Designing a minibinder for a GatB/YqeY domain

A site that mixes exposed hydrocarbon with charges of both signs poses a double problem: a binder must cover the greasy side chains without stranding the polar ones away from water. The target here, a GatB/YqeY domain-containing protein from Bacteroidota, offers such a surface, mostly helical, and the binder is a 66-residue miniprotein. All the structures and binding outcomes that follow are computed, and none is measured.

Target sequence: MSISSQIQEKLKEAMKAKAKARLTALRGIKSALQLATLDKNDGDLALSEELKVLQKLAKQRVDSMAIYKEQGRDDLFEIEAGELDVIQEFLPEPMDEAELKDLVAKVVSSEGANSLKDMGRVIKEVTKQAEGRADGKRIAQEVKSQLQ

Starting binder sequence: GEEEFFRSLRAFVREFRRIPNPTPRERRLAKEALLEAFLEFLKENGIKVSNKKLVKEFFAVLKQVQ

Predicted structure:
């Protein structure tokens, strides 16, 4: 089931529960997914693409929380923290370093990759198989390490 | 039509820009409202999201909220 479909179900539940803050967070996720679909301009988002959108939303909330904390705006900090919690319901648990190393090793082997020239296609396949459990920076760093 | 609709979106952006130092949250909510209006306009007029001209113009408006 896509994250977009899950969001529609969760919106119905939150409306019935009259959970205003939760509704606001879910509408924000729905909006971001719709915007990404529009920007892609080529059909529905793959799961990996949906997860990248949610990871970006989570990062935006973390960045805003840091700003509000520095400003002493605990009221806004708590609002953003609550929205981050909702976003995180749809994100899988991050891969630890051992899991990521194993995944990259498997892809390097299956792709027959042996040099930095192969980095791009290895990163693409690792990203697909990671299913949002590792960000692109972590993936690129590990792929580069194994192909050096 | 299309011209009238985008004139209204740009008017919304002008009003948003009168806010001094908008918060990250205010920017996000403004973008969400613009997107909702755009998708409703497409639906009401039977226009597909594959219409690249309108989509490109929408993203140009959206950038002005940033």
């Amino acid at each position: 089931m896509s994250i977009s479909s899950q969001i529609q179900e969760k919106l119905k539940e939150a409306m019935k529960a009259k959970a205003k803050a939760r509704l606001t967070a879910l509408r924000g996720i729905k909006s971001a997914l719709q915007l990404a679909t529009l920007d892609k301009n080529d059909g529905d988002l793959a799961l990996s693409e949906e997860l990248k959108v949610l990871q970006k939303l989570a990062k935006q909330r973390v960045d805003s929380m840091a700003i509000y904390k520095e400003q002493g705006r605990d009221d806004l900090f708590e609002i953003e923290a609550g929205e981050l919690d909702v976003i995180q319901e749809f994100l899988p648990e991050p891969m630890d370093e051992a899991e990521l190393k194993d995944l990259v090793a498997k892809v390097v082997s299956s792709e027959g990759a042996n040099s930095l020239k192969d980095m791009g296609r290895v990163i693409k396949e690792v990203t697909k198989q990671a299913e949002g459990r590792a960000d692109g920076k972590r993936i690129a760093q590990e792929v580069k390490s194994q192909l050096q | 039509g299309e011209e009238e609709f985008f004139r209204s979106l740009r008017a919304f952006v002008r009003e948003f820009r009168r806010i001094p130092n908008p918060t990250p949250r205010e920017r996000r909510l403004a973008k969400e409202a613009l997107l909702e209006a755009f998708l409703e306009f497409l639906k009401e007029n039977g226009i597909k999201v594959s219409n690249k001209k309108l989509v490109k113009e929408f993203f140009a408006v959206l950038k002005q909220v940033q």

In the starting model, the binder's second and third helices meet an exposed patch around target Leu35 and Leu38. The beginning of the second helix reaches target Tyr68 and a charged cluster of Arg61, Glu80 and Glu83. Each variant is made from the running best and compared with it. Mutations always refer to the binder.

1. The first variant combines F38M, S50M and F58M. Both phenylalanines rest on target Leu38, while Ser50 grazes target Asn41. Predicted affinity worsens, and the starting design stays. Met50 remains marginal, neither Met38 nor Met58 keeps a lasting contact, and binder Val55 and Phe59 also leave target Leu38. Flexible chains probably cover this leucine less well than rigid rings.

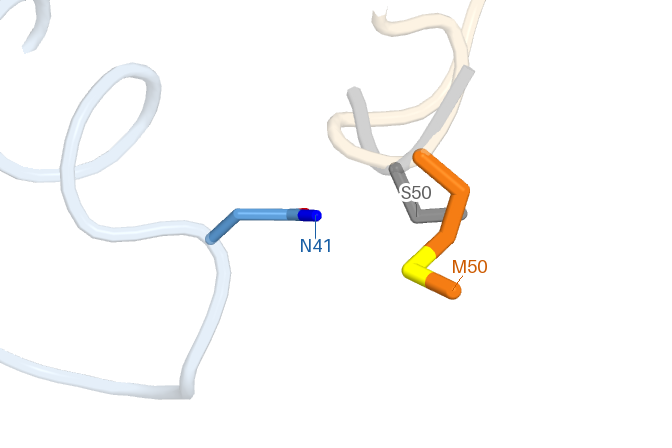
S50M near target Asn41, with the old side chain in gray, the new one in orange and target residues in blue. Each close-up shows one of several predicted models, with close polar atoms joined by dashes; the text goes by what most predictions agree on, which may be fewer bonds.

2. E32S, L35E and L62Y alter the middle of the interface, where binder Glu32 touches target Ser31, binder Leu35 touches target Ser31 and Leu35, and binder Leu62 also meets that leucine. They render the binder far less potent in prediction. No reliable complex emerges. Placing a carboxylate against hydrocarbon is a plausible cost, although the mutations cannot be separated.

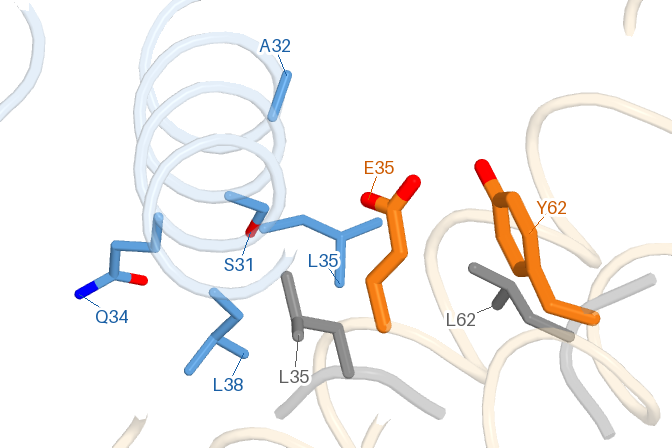
L35E and L62Y with target Ser31, Gln34, Leu35 and Leu38.

3. T23I changes a loop residue that skims target Tyr68 and Leu76, and L35F changes the leucine against target Ser31 and Leu35. For this binder, the pair is predicted to hinder binding. Ile23 meets target Leu76 and Phe35 adds target Gln34, but binder Phe38, Leu39 and Lys52 lose their contacts. The larger ring may prop the neighboring surfaces apart.

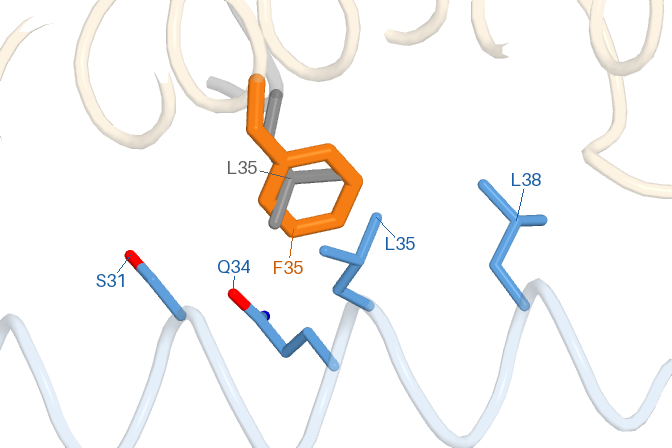
L35F with target Ser31, Gln34, Leu35 and Leu38.

4. Next come T23S, R28K and L35Q. Binder Thr23 skims target Tyr68 and Leu76, and binder Leu35 covers target Ser31 and Leu35. Binder Arg28 forms a salt bridge with target Glu80 and lies against target Arg61, despite their like charges. The variant loses much of its predicted affinity and has no dependable placement. Lysine lacks arginine's flat guanidinium group and glutamine makes a hydrophobic contact polar, so either could contribute.

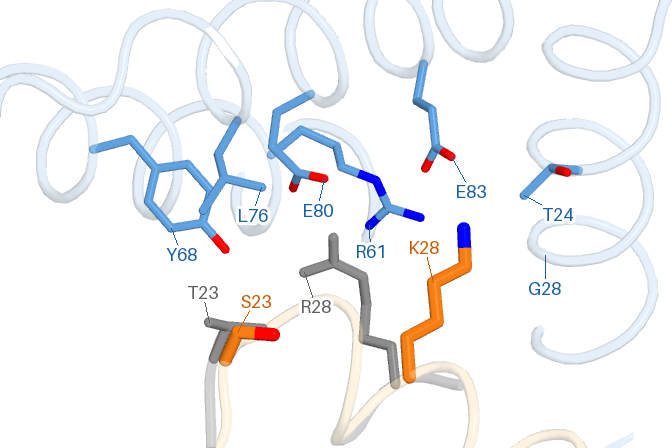
R28K and T23S laid onto the earlier design's pose, with target Arg61, Tyr68, Leu76 and Glu80.

5. R25L replaces an arginine that touches target Ile79 and bridges to Glu80 and Glu83, while E32Q neutralizes the residue against target Ser31. With both, predicted binding holds steady, and the running best is unchanged. Leu25 keeps Ile79 and makes a backbone hydrogen bond to target Tyr68, and Gln32 keeps Ser31. New salt bridges, from binder Arg28 to target Glu83 and binder Glu36 to target Arg27, may offset those lost.

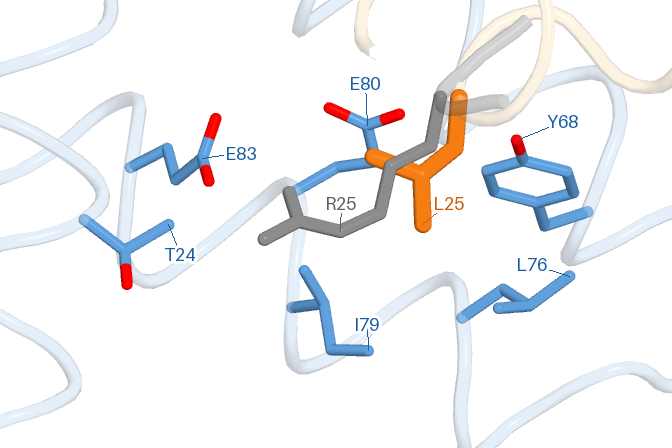
R25L with target Tyr68, Ile79, Glu80 and Glu83.

6. P24M and R28Y replace the proline against target Ser64 and Tyr68 and the arginine between target Arg61 and Glu80. Computed affinity worsens. Met24 only brushes Ser64, and Tyr28 hydrogen-bonds to Arg61 but has no salt bridge to Glu80. Removing the like-charge pairing apparently fails to repay the lost contacts.

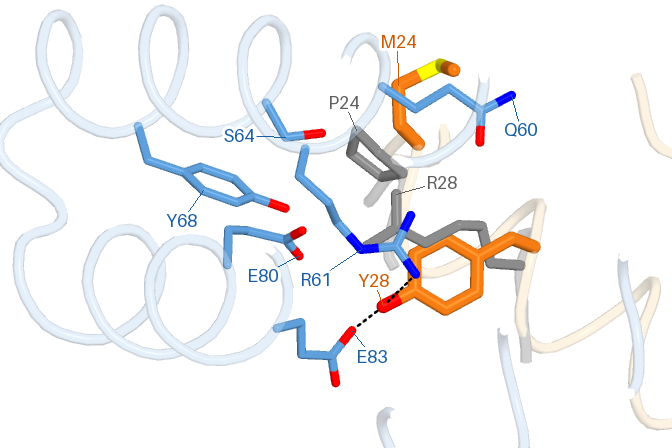
R28Y and P24M with target Arg61, Ser64, Tyr68 and Glu80.

7. R28Q again changes the partner of target Arg61 and Glu80, and F59A truncates a ring spanning target Leu35, Leu38 and Asp39. The pair renders the binder much less potent in the model, which finds no convincing arrangement. Losing a salt bridge at one end and a broad hydrophobic contact at the other could leave too little to fix the orientation.

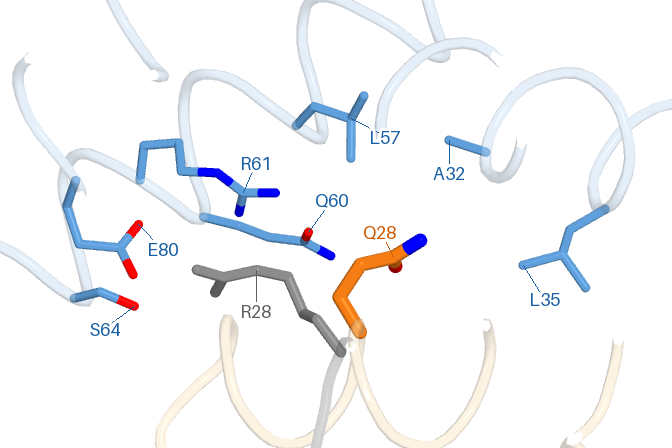
R28Q with target Gln60, Arg61, Ser64 and Glu80.

8. L35V shortens the side chain against target Ser31 and Leu35, and F38Y adds a hydroxyl to the ring on target Leu38. For this binder, the combination helps predicted binding and becomes the running best. Val35 and Tyr38 each keep their leucine partner. Binder Leu39 now reaches target Leu38, while binder Val49 and Val55 ease away from it. The smaller valine may let the helix seat better, but neither mutation is tested alone.

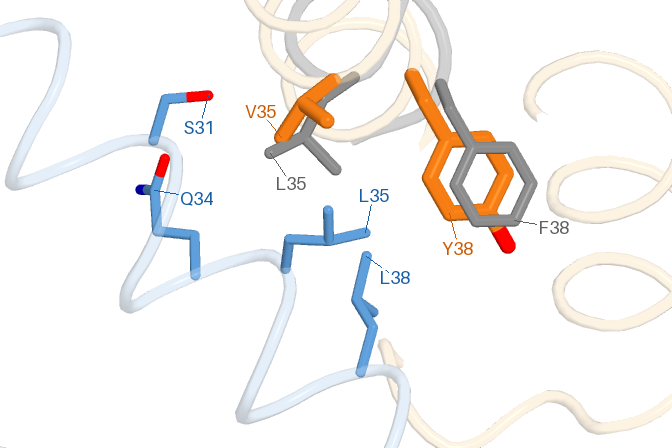
L35V and F38Y with target Ser31, Gln34, Leu35 and Leu38.

9. E32Q and V35Y change the residue now touching target Gly28 and Ser31 and the valine on target Leu35. The variant loses a great deal of predicted affinity, and its position on the target is unresolved. Since Gln32 is tolerated in variant 5, the bulky tyrosine is the likelier cause.

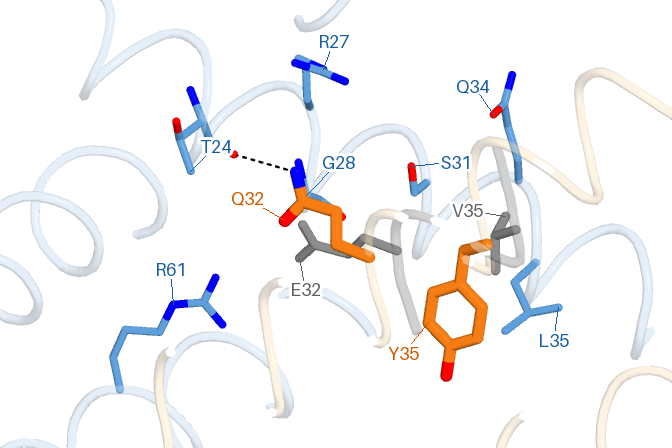
V35Y and E32Q with target Gly28, Ser31, Gln34 and Leu35.

10. R25T accompanies V35H. Binder Arg25 contacts target Ile79, Glu80 and Glu83, with a backbone hydrogen bond to Tyr68, and binder Val35 meets target Leu35. With these mutations, predicted binding weakens sharply and no trustworthy complex forms. Leucine has already stood in for Arg25, so suspicion falls more on the polar histidine ring, though threonine may also be too short.

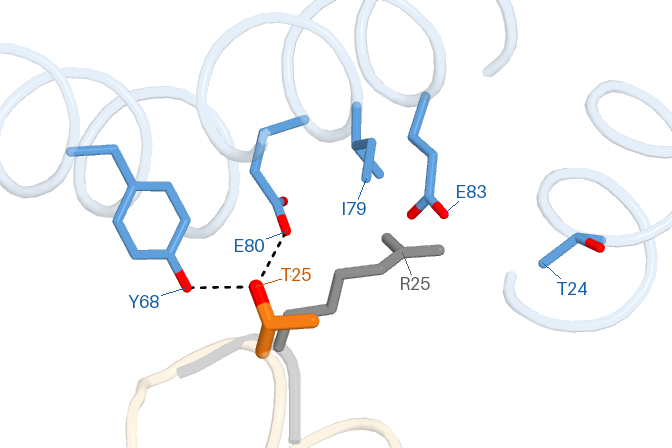
R25T with target Tyr68, Ile79, Glu80 and Glu83.

11. R25E and R28K replace both binder arginines, the first bridging to target Glu80 and Glu83, the second bridging to Glu80 beside Arg61. Predicted affinity worsens greatly, leaving the binding geometry uncertain. Glu25 would face like charges, and repulsion is a reasonable explanation, possibly compounded by lysine at position 28.

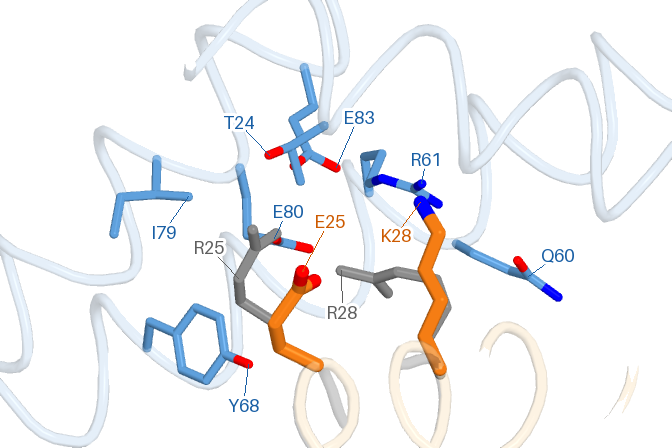
R28K and R25E laid onto the earlier design's pose, with target Arg61, Glu80 and Glu83.

12. This variant carries S50T, F58I and L62Y. Binder Ser50 grazes target Asn41, Phe58 now only skims target Leu35 and Leu38, and Leu62 rests on target Leu35. The set renders the binder far less potent in prediction. Thr50 and Tyr62 keep the old partners, Ile58 has none, and distant binder Pro24 leaves target Ser64. Reshaping the third helix may shift the whole binder, but the contacts explain little of so large a loss.

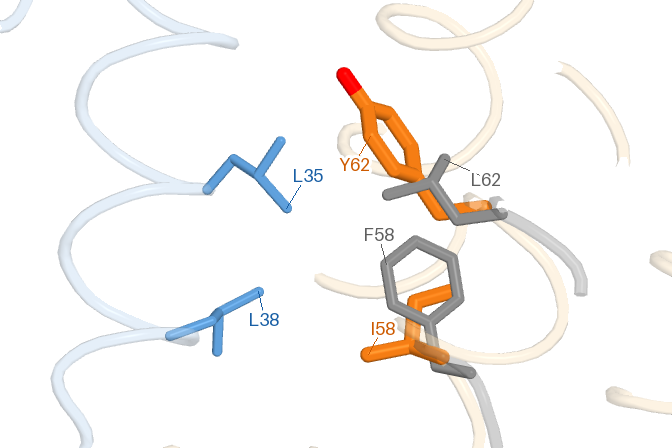
L62Y and F58I with target Leu35 and Leu38.

13. V49T and S50T lie in a binder loop, where Val49 brushes target Leu38 and Asn41 and Ser50 brushes Asn41. For this binder, they help predicted binding, and both pass into the running best. Thr49 settles against Leu38, while Thr50 stays peripheral. Threonine may suit this edge because it offers a methyl group to the leucine and a hydroxyl to water.

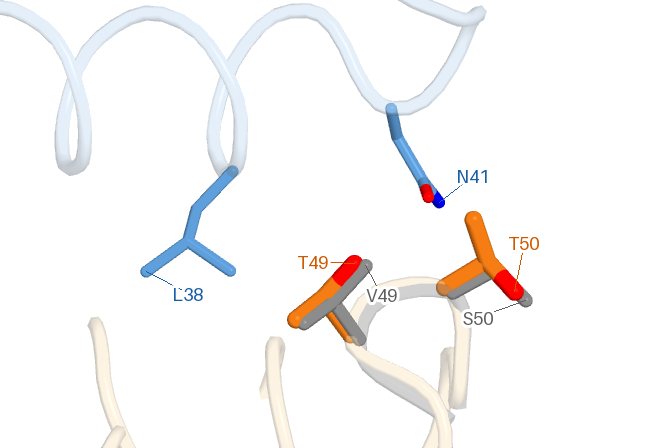
V49T and S50T with target Leu38 and Asn41.

14. P24Y, V55L and L62F enlarge the proline against target Ser64 and Tyr68, a valine grazing target Leu38, and the leucine on target Leu35. The variant loses predicted affinity heavily. Tyr24 hydrogen-bonds to target Gln60 and Arg61, Leu55 reaches target Leu38 and Asn41, and Phe62 keeps its partner. However, binder Thr23 and Arg25 let go of target Tyr68, and Arg25 also leaves Ile79. The added bulk seems to displace the beginning of the second helix.

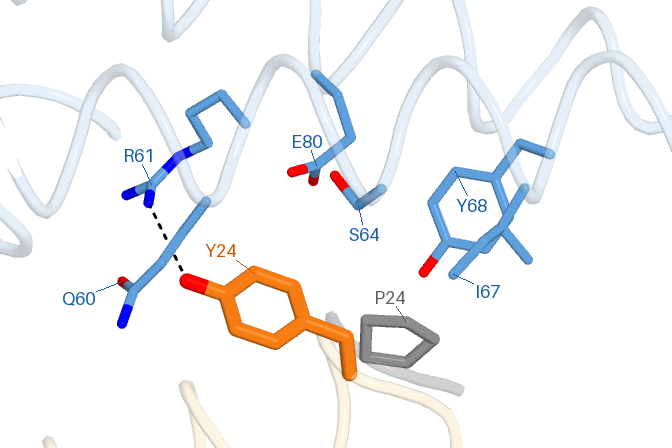
P24Y with target Gln60, Arg61, Ser64 and Tyr68.

15. I19K, L29K and K48P replace binder residues with no persistent hold on the target. With them, predicted binding improves, and all three are carried forward. Lys29 lightly approaches target Thr24 and Glu83, while Lys19 and Pro48 stay clear. The contacts do not account well for the gain. Attraction to the acidic cluster or a stiffer loop might contribute.

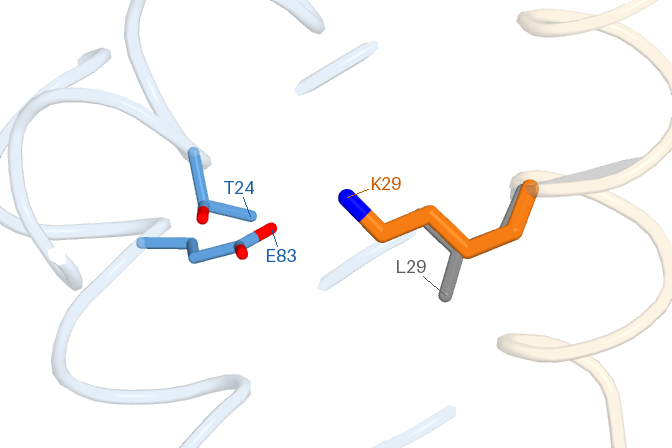
L29K with target Thr24 and Glu83.

16. T23I, Y38K and F58W change the threonine now against target Tyr68, the tyrosine on target Leu38, and the ring skimming target Leu35 and Leu38. Computed affinity worsens greatly, and the model cannot place the binder with assurance. Lysine would remove aromatic cover from Leu38 and tryptophan could crowd its neighbors, but their effects are not separable.

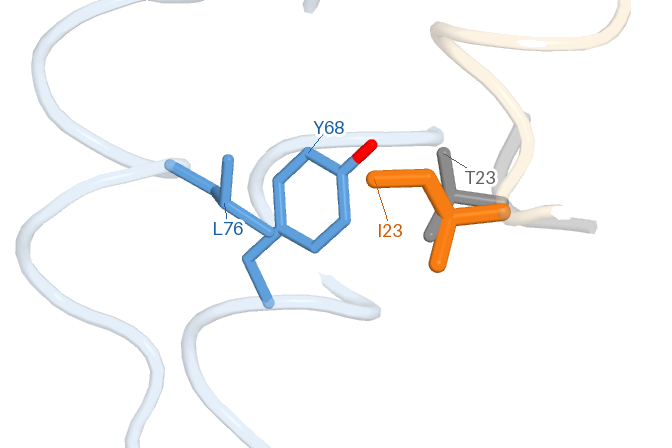
T23I with target Tyr68 and Leu76.

17. V35A, F59L and L62D all alter side chains touching target Leu35, with Phe59 also covering target Leu38 and Asp39. They render the binder much less potent in prediction. Ala35 and Asp62 lose contact, and Leu59 only skims target Leu35 and Asp39. Binder Phe58 moves onto that leucine and binder Glu36 hydrogen-bonds to target Ser31, but these apparently cannot replace the hydrophobic enclosure.

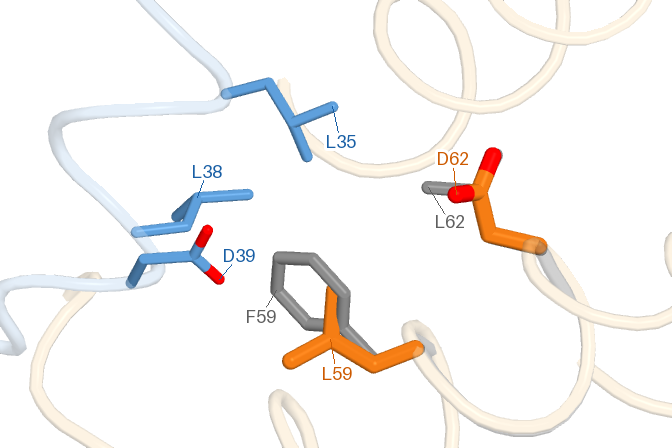
F59L and L62D with target Leu35, Leu38 and Asp39.

18. R28E reverses the charge between target Arg61 and Glu80, and K52L replaces a lysine grazing target Asn41. For this binder, the pair hinders predicted binding. Leu52 remains marginal. Glu28 forms a salt bridge with Arg61 but lies near target Glu83, binder Arg25 comes close to Arg61, and binder Thr23 and Pro24 leave target Tyr68. In a mixed cluster, relieving one repulsion appears simply to create others.

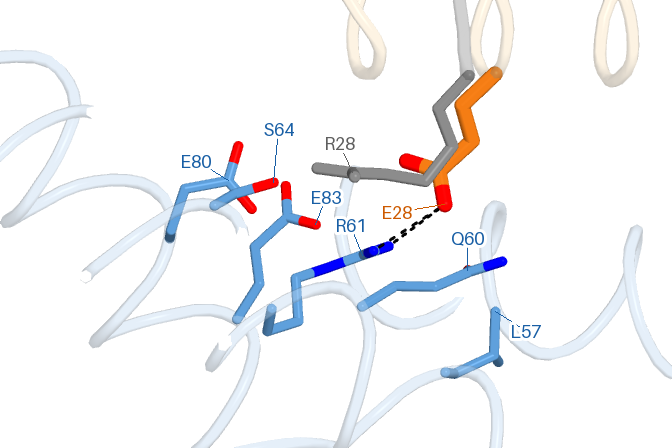
R28E with target Arg61, Ser64, Glu80 and Glu83.

19. V35H replaces the valine on target Leu35, and T50S restores serine at the fringe near target Asn41. The variant loses much of its predicted affinity. His35 hydrogen-bonds to target Ser31 and touches Gln34 and Leu35, yet binder Glu32 loses Ser31 and binder Leu39 loses Gln34 and Leu38. Ser50 is as peripheral as before, so the ring probably acts as a wedge, much as phenylalanine seems to in variant 3.

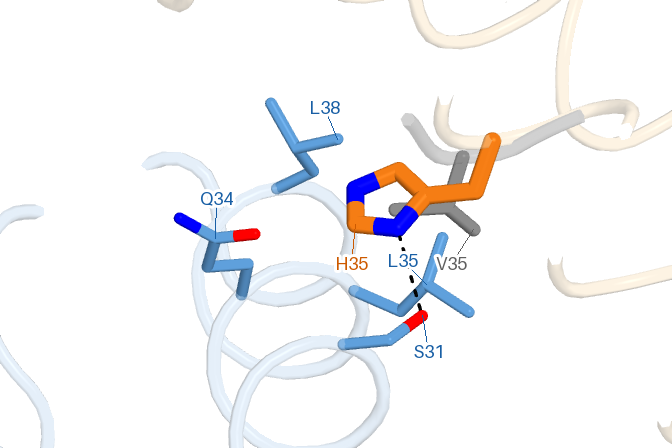
V35H with target Ser31, Gln34, Leu35 and Leu38.

The best design overall is variant 15, which carries I19K, L29K, L35V, F38Y, K48P, V49T and S50T. It is predicted to bind far better than the starting design, and its interface is modelled with confidence.

Final binder sequence: GEEEFFRSLRAFVREFRRKPNPTPRERRKAKEALVEAYLEFLKENGIPTTNKKLVKEFFAVLKQVQ

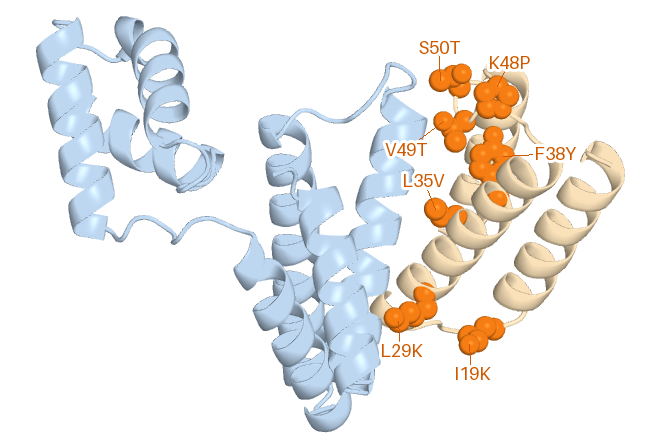
The final complex, with the target in pale blue, the binder in pale orange and side chains that differ from the start as orange spheres.

The predictions favor close hydrophobic cover for target Leu35 and Leu38. Around the first, they prefer a compact aliphatic residue at binder position 35, with Phe59 and Leu62 alongside. Around the second, they prefer an aromatic ring at binder position 38, supported by Leu39, Thr49 and Phe59, with Phe58 retained nearby. At the other end, they favor binder Thr23 and Pro24 against target Tyr68, and binder Arg28 reaching target Glu80 despite the neighboring Arg61. Binder position 25 needs to cover target Ile79, with arginine adding salt bridges and leucine a tolerated alternative.

The predictions disfavor rings or polar groups at binder position 35, rings or a carboxylate at 62, smaller side chains at 59, bulk at 24, and acids at 25 or 28. Because every variant combines mutations, these preferences are inferred from recurring patterns. Throughout, a new contact appears to be worth little if making it displaces the contacts around it.